# Shaping a minibinder against antibiotic biosynthesis monooxygenase

The target is an antibiotic biosynthesis monooxygenase from Gammaproteobacteria.

Target sequence: MSANIILEIKASTGKIEEVKDFFREILPATRLYEGYISLDVLQNLDDPTELVISECWESREAYQQYFNWRAETGVFEKLASMIEGVPKVRFLENTGI

Starting binder: QKLSKEEKKEILKKMKAAIFIAKMAYIMLLASDDDDDEVDKKAYKMLEKAKRKIAIYKKLLLN

Here is the predicted structure of the unmutated complex.
């Protein structure tokens, strides 16, 4: 079963462009990772400090392996330095509608 | 020995990352409907490792 993930991130004051640049740096490797299907980085027009990352992966296992890799490489520590709080995450099923 | 301001900032950053990792691992375990021992085992190990890191970082910040 494919896995859909929604990640919500709030950039720290003055850091939104730094967060976007960080995603530009790391996401090429994401797009080459085993089981990757698609990803969009969306900015909230009503609150431009907020980003929504919408991802689709071939399976939960594929995403889990990718997430484990990112956790071991220190990516989340770097991200933590430029955001408020902890990212919100949802695992979702595509309804096909 | 007392931590510097910069050391506290670094530990807080690491703890924040560990909390996110723990949340993700927990959600992966809750979303499991079948008895896939290998997937659950990996998520459980990730959760336990993150929980241990959080405990260590909290102890360091309180001293």
């Amino acid at each position: 079963m494919s896995a859909n993930i929604i990640l919500e991130i709030k950039a720290s004051t003055g850091k939104i462009e730094e967060v976007k640049d960080f995603f530009r740096e790391i996401l090429p490797a994401t797009r080459l990772y085993e089981g990757y299907i698609s990803l969009d980085v969306l900015q909230n027009l009503d609150d431009p400090t907020e980003l929504v990352i919408s991802e689709c992966w071939e399976s939960r296992e594929a995403y889990q392996q990718y997430f484990n890799w990112r956790a071991e490489t220190g990516v989340f520590e770097k991200l933590a330095s430029m955001i408020e709080g902890v990212p919100k995450v949802r695992f979702l099923e595509n309804t096909g509608i | 020995q007392k931590l510097s301001k910069e050391e506290k900032k670094e530990i807080l950053k690491k703890m924040k990352a560990a909390i996110f990792i723990a949340k993700m691992a927990y959600i992966m375990l809750l979303a499991s409907d079948d008895d896939d021992d290998e997937v659950d085992k990996k998520a459980y190990k990730m959760l336990e490792k993150a929980k241990r890191k959080i405990a260590i970082y909290k102890k360091l910040l309180l001293n």

All structures and binding effects here are predicted by computation; none comes from an experiment.

## The two binder helices

Step 1 makes three swaps in the binder: K16->L, F20->M and M46->F. K16 hydrogen-bonds to the target backbone at A80, I83 and G85, F20 nestles among target L7, F67, F76, V86 and P87, and M46, on helix 2, touches target F67. The variant ranks worse than the starting design, which remains the incumbent. No reliable pose emerges; losing both the hydrogen bonds and the aromatic ring is a plausible cause.

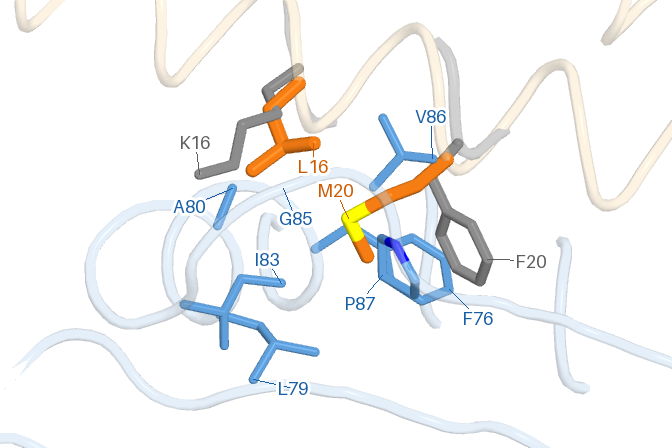
F20->M and K16->L near target F76, A80 and V86, with old side chains gray, new ones orange and target residues blue. The close-ups each come from a single predicted structure, whose polar contacts are dashed; a bond that most other predictions lack is treated as absent in the text.

Step 2 combines K14->Y, A31->P and K49->E. K14 rests on target E77, the A31 backbone hydrogen-bonds to target R60, and K49 forms a salt bridge with target E72. The set is predicted to be neutral and is not kept. Y14 and P31 still touch the same partners, while E49 loses the bridge, which may be dispensable or offset by new contacts elsewhere.

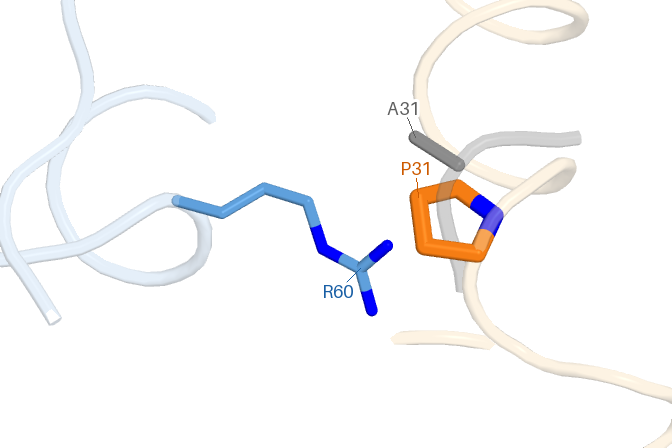
A31->P beside target R60.

Step 3 pairs M24->R with V39->I. M24, on helix 1, lies against target Y63, F67, V89 and F91; V39, on helix 2, meets target E61 and Q64. The pair comes out behind in the prediction. Its placement is uncertain, but arginine's charge probably suits that hydrophobic patch poorly.

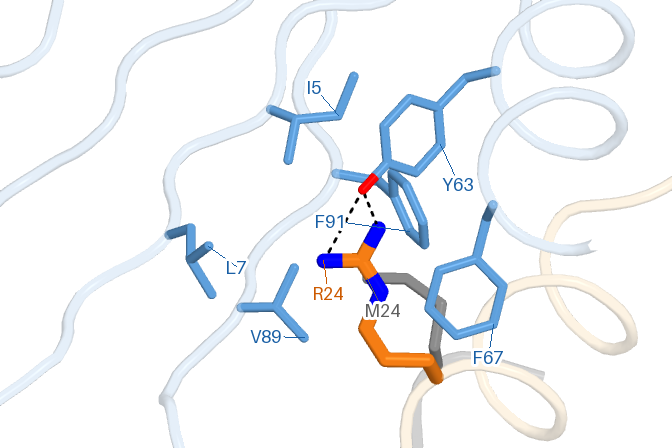
M24->R among target Y63, F67, V89 and F91.

Step 4 applies K14->T, K16->S and F20->L to helix 1, where the old residues touch target E77, the backbone around G85 and the cluster around F76, respectively. The result is far inferior by the score, with no dependable pose. The shorter side chains may neither reach the target backbone nor fill the ring's space.

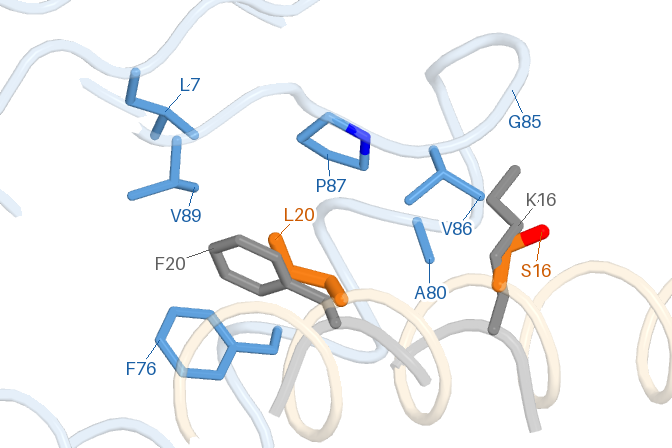
F20->L and K16->S near target L7, F76 and G85.

Step 5 tries I21->H and K23->R. I21 contacts target F67, A71 and F76, whereas K23 only grazes target V86 and P87. The swaps are predicted to be deleterious. No trustworthy pose shows why, though polar histidine seems a poor match for nonpolar neighbors.

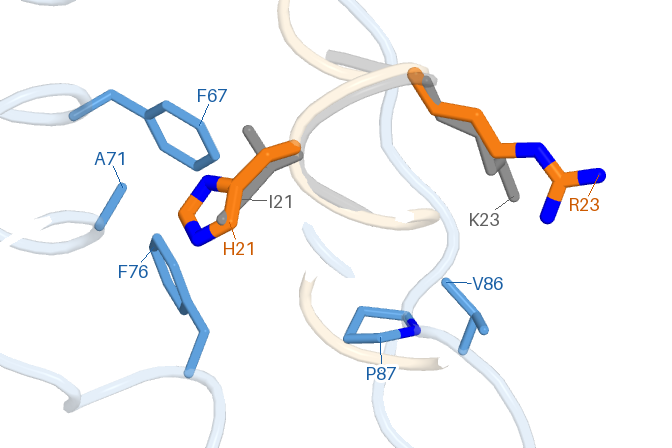
K23->R and I21->H, overlaid on the incumbent's pose, near target F67, F76 and V86.

Step 6 introduces A17->H, A43->R and M46->L. A17 sits against target F76 and E77, A43 brushes target Q64, and M46 leans on target F67. This variant ranks worse and cannot be placed with confidence. Crowding where the small alanines stood is one possible reason.

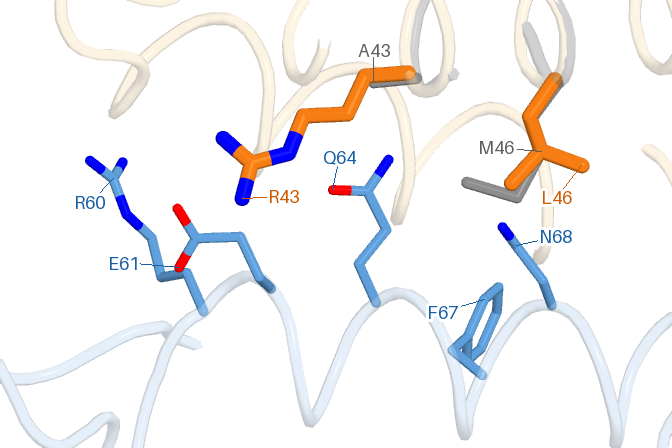
A43->R and M46->L, overlaid on the incumbent's pose, near target Q64, F67 and N68.

Step 7 makes K16->R and M46->I, replacing the lysine bonded to the target backbone and the methionine on target F67. The prediction is about level, so the starting design stays. R16 lies along target G85 and V86 without the hydrogen bonds, and I46 shifts to target N68 and A71. The lysine's bonds thus appear replaceable.

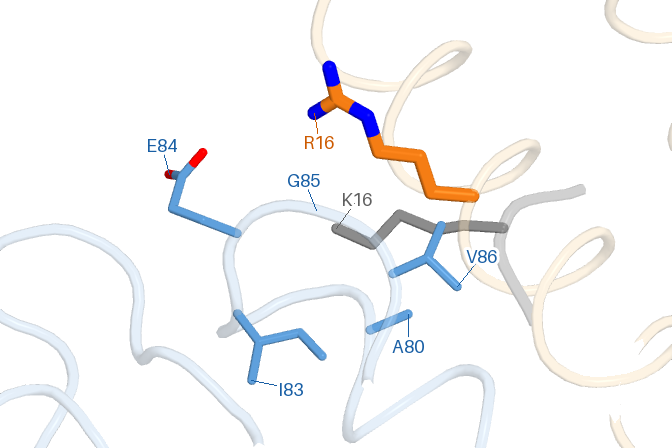
K16->R near target A80, G85 and V86.

## The target's aromatic surface and strand

Step 8 joins M24->T with I27->R. M24 occupies the patch of target Y63, F67, V89 and F91, and I27, a helical turn away, touches F91. The variant ranks far better and becomes the incumbent. T24 retains contact with target F67 and F91, while R27 stays on F91 and adds a hydrogen bond to the target's V89 backbone. Arginine's long stem and polar tip plausibly let it do both, and small, uncharged threonine may fit where arginine did not in step 3. Neither swap can be credited alone.

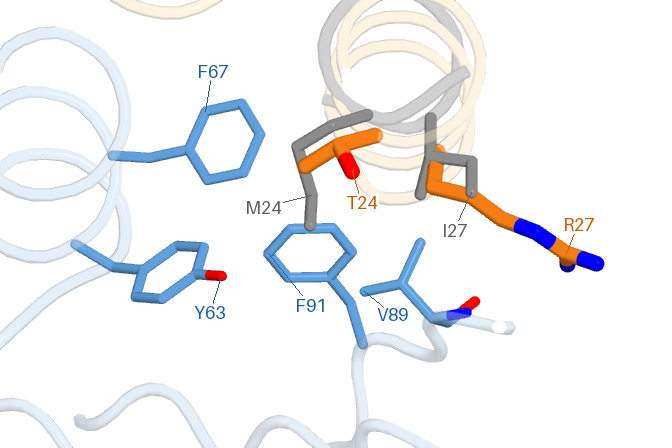
M24->T and I27->R against target F67, V89 and F91.

Step 9 tests F20->Y, R27->F and S32->P. F20 fills the target's hydrophobic cluster, R27 engages target V89 and F91, and loop residue S32 scarcely reaches target R60. The combination is predicted to be strongly deleterious. Y20 keeps most neighbors but loses target V86, F27 keeps only F91, and P32 has no lasting contact. The lost hydrogen bond, a hydroxyl in nonpolar surroundings or a stiffened loop could each contribute.

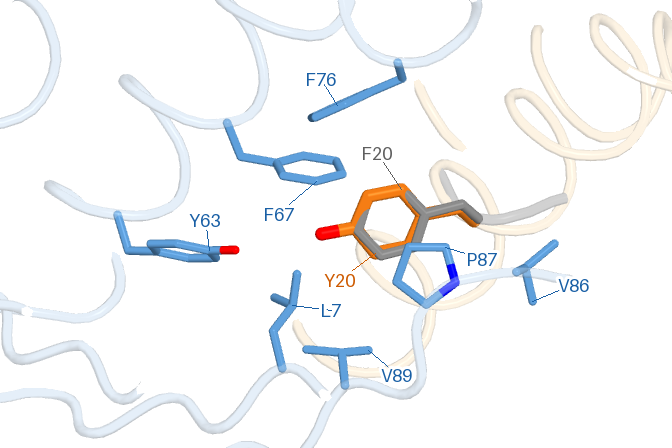
F20->Y among target L7, F67, F76 and P87.

Step 10 makes M28->L and D33->E. M28 spans target Y63, Q64, F67 and F91; D33, in the binder loop, has no stable partner. The variant comes out far behind in the prediction. L28 trades target F67 for R60, E33 stays unengaged, and binder K16 loses its bond to target G85. Flexible methionine probably reaches into the aromatic surface better than branched leucine.

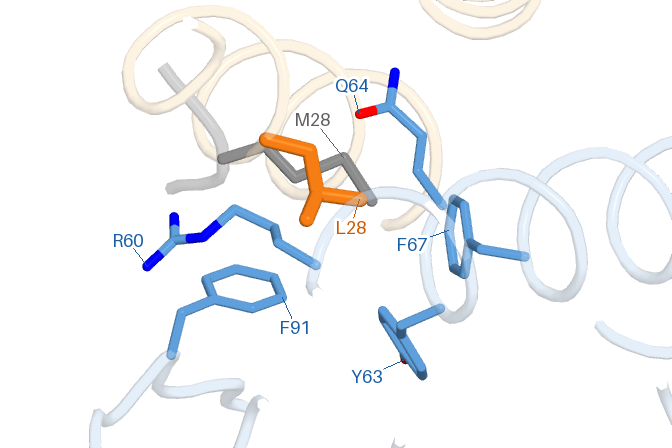
M28->L near target R60, Y63, F67 and F91.

## The polar rim and the adjoining core

Step 11 brings together K16->R, A31->L and A43->T. K16 bonds to the target backbone at A80, I83 and G85, A31 now touches target F91, and A43 only skims target Q64. Superior by the score, this variant becomes the incumbent. R16 rests on target G85 and V86, L31 contacts target R60 and F91, and T43 hydrogen-bonds to target Q64 and N68. Binder D40 also gains a bond to Q64. The two alanine sites probably had room for more, with a hydroxyl suiting the target's amides, although no swap is isolated.

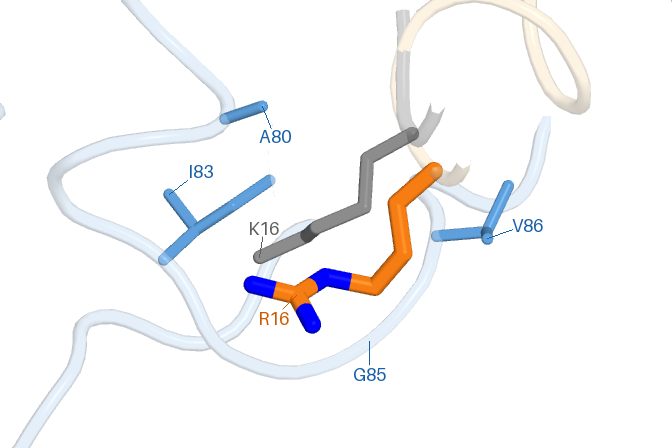
K16->R beside target I83, G85 and V86.

Step 12 changes helix 2 with V39->T and K42->Q. V39 lies against target E61, Q64 and Q65; K42 touches target N68 and forms a salt bridge with E72. The ranking hardly moves, and the incumbent stands. T39 hydrogen-bonds to target Q65, while Q42 gives up the bridge and only grazes N68. Gain and loss may cancel, or both may matter little.

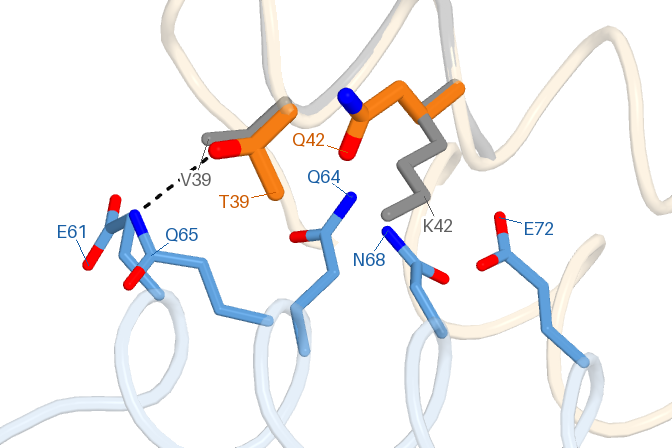
V39->T and K42->Q along target Q65, N68 and E72.

Step 13 tries F20->W and D40->Q. F20 now contacts target L7, F67, F76, V86, P87 and V89, and D40 bonds to target Q64. The pair is inferior by the score. Q40 preserves the bond, but W20 gains target L79 while losing F67 and V89, suggesting that the larger ring sits less well.

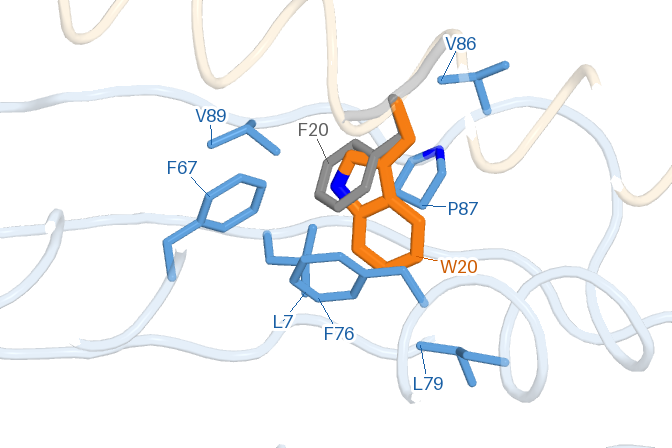
F20->W among target F67, F76, L79 and V89.

Step 14 combines R16->F, F20->I and K42->R. R16 lies on target G85 and V86, F20 occupies the hydrophobic cluster, and K42 pairs with target E72. The design ranks far worse. F16 adds target A80 and I83, but I20 retains only F76 and P87, and R42 loses the salt bridge. An underfilled cluster is a likely cost, consistent with the setbacks in every other variant lacking F20.

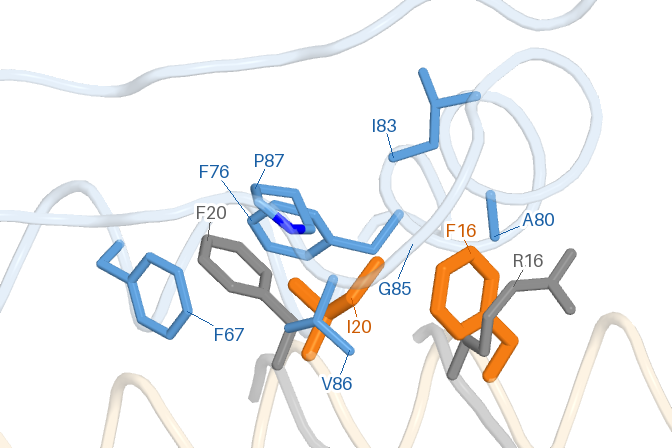
F20->I and R16->F near target F76, A80, V86 and P87.

Step 15 makes K13->I and M46->I. K13 touches target S81, and M46 meets target F67, N68 and A71. The swaps are predicted to be beneficial, and both enter the incumbent. I13 covers target A80 as well as S81, while I46 keeps N68 and A71. Nonpolar contact at position 13 may explain the gain, since M46->I belonged to a neutral pair in step 7, though on a different background.

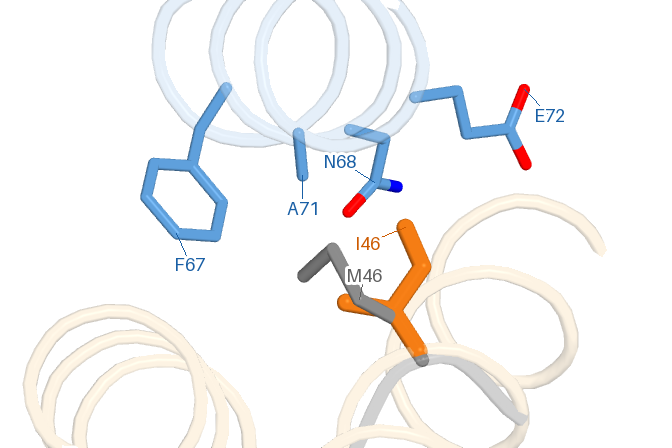
M46->I near target F67, N68 and A71.

Step 16 pairs M28->V with T43->L. M28 reaches target Y63, Q64, F67 and F91, and T43 bonds to target Q64 and N68. In the prediction, the variant falls far behind. V28 loses Y63 and F67, L43 packs without hydrogen bonds, and binder F20 and T24 also shed contacts. Shorter reach and lost polar pairing probably both count.

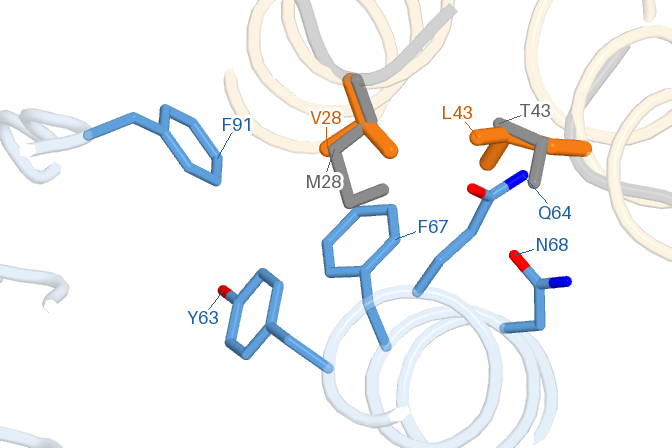
M28->V and T43->L near target Y63, Q64, F67 and N68.

## The whole interface

The best design carries the swaps of steps 8, 11 and 15: K13->I, K16->R, M24->T, I27->R, A31->L, A43->T and M46->I. It ranks far better than the start, and its interface is predicted with confidence.

Final binder: QKLSKEEKKEILIKMRAAIFIAKTAYRMLLLSDDDDDEVDKKTYKILEKAKRKIAIYKKLLLN

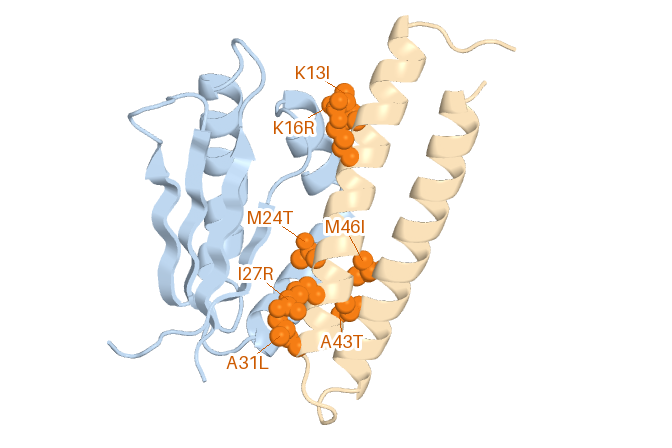
The final complex, with the target pale blue, the binder pale orange and side chains that differ from the start as orange spheres.

Because the swaps came in groups, preferences at single positions are inferences. The predictions favor a binder whose helix 1 covers the target's F67, F76 and F91 with phenylalanine at 20, nonpolar isoleucine at 21, small threonine at 24 and flexible methionine at 28. Around that core they favor arginine at 27 beside the target strand, aliphatic side chains at 13, 31 and 46, a long basic residue at 16, and a hydroxyl at 43 for target Q64 and N68. Salt bridges to target E72 appear less important.

The predictions argue against reshaping F20, shortening M28, placing a charge at 24 or histidine at 17 or 21, and exchanging the polar groups at 27 and 43 for purely hydrophobic ones.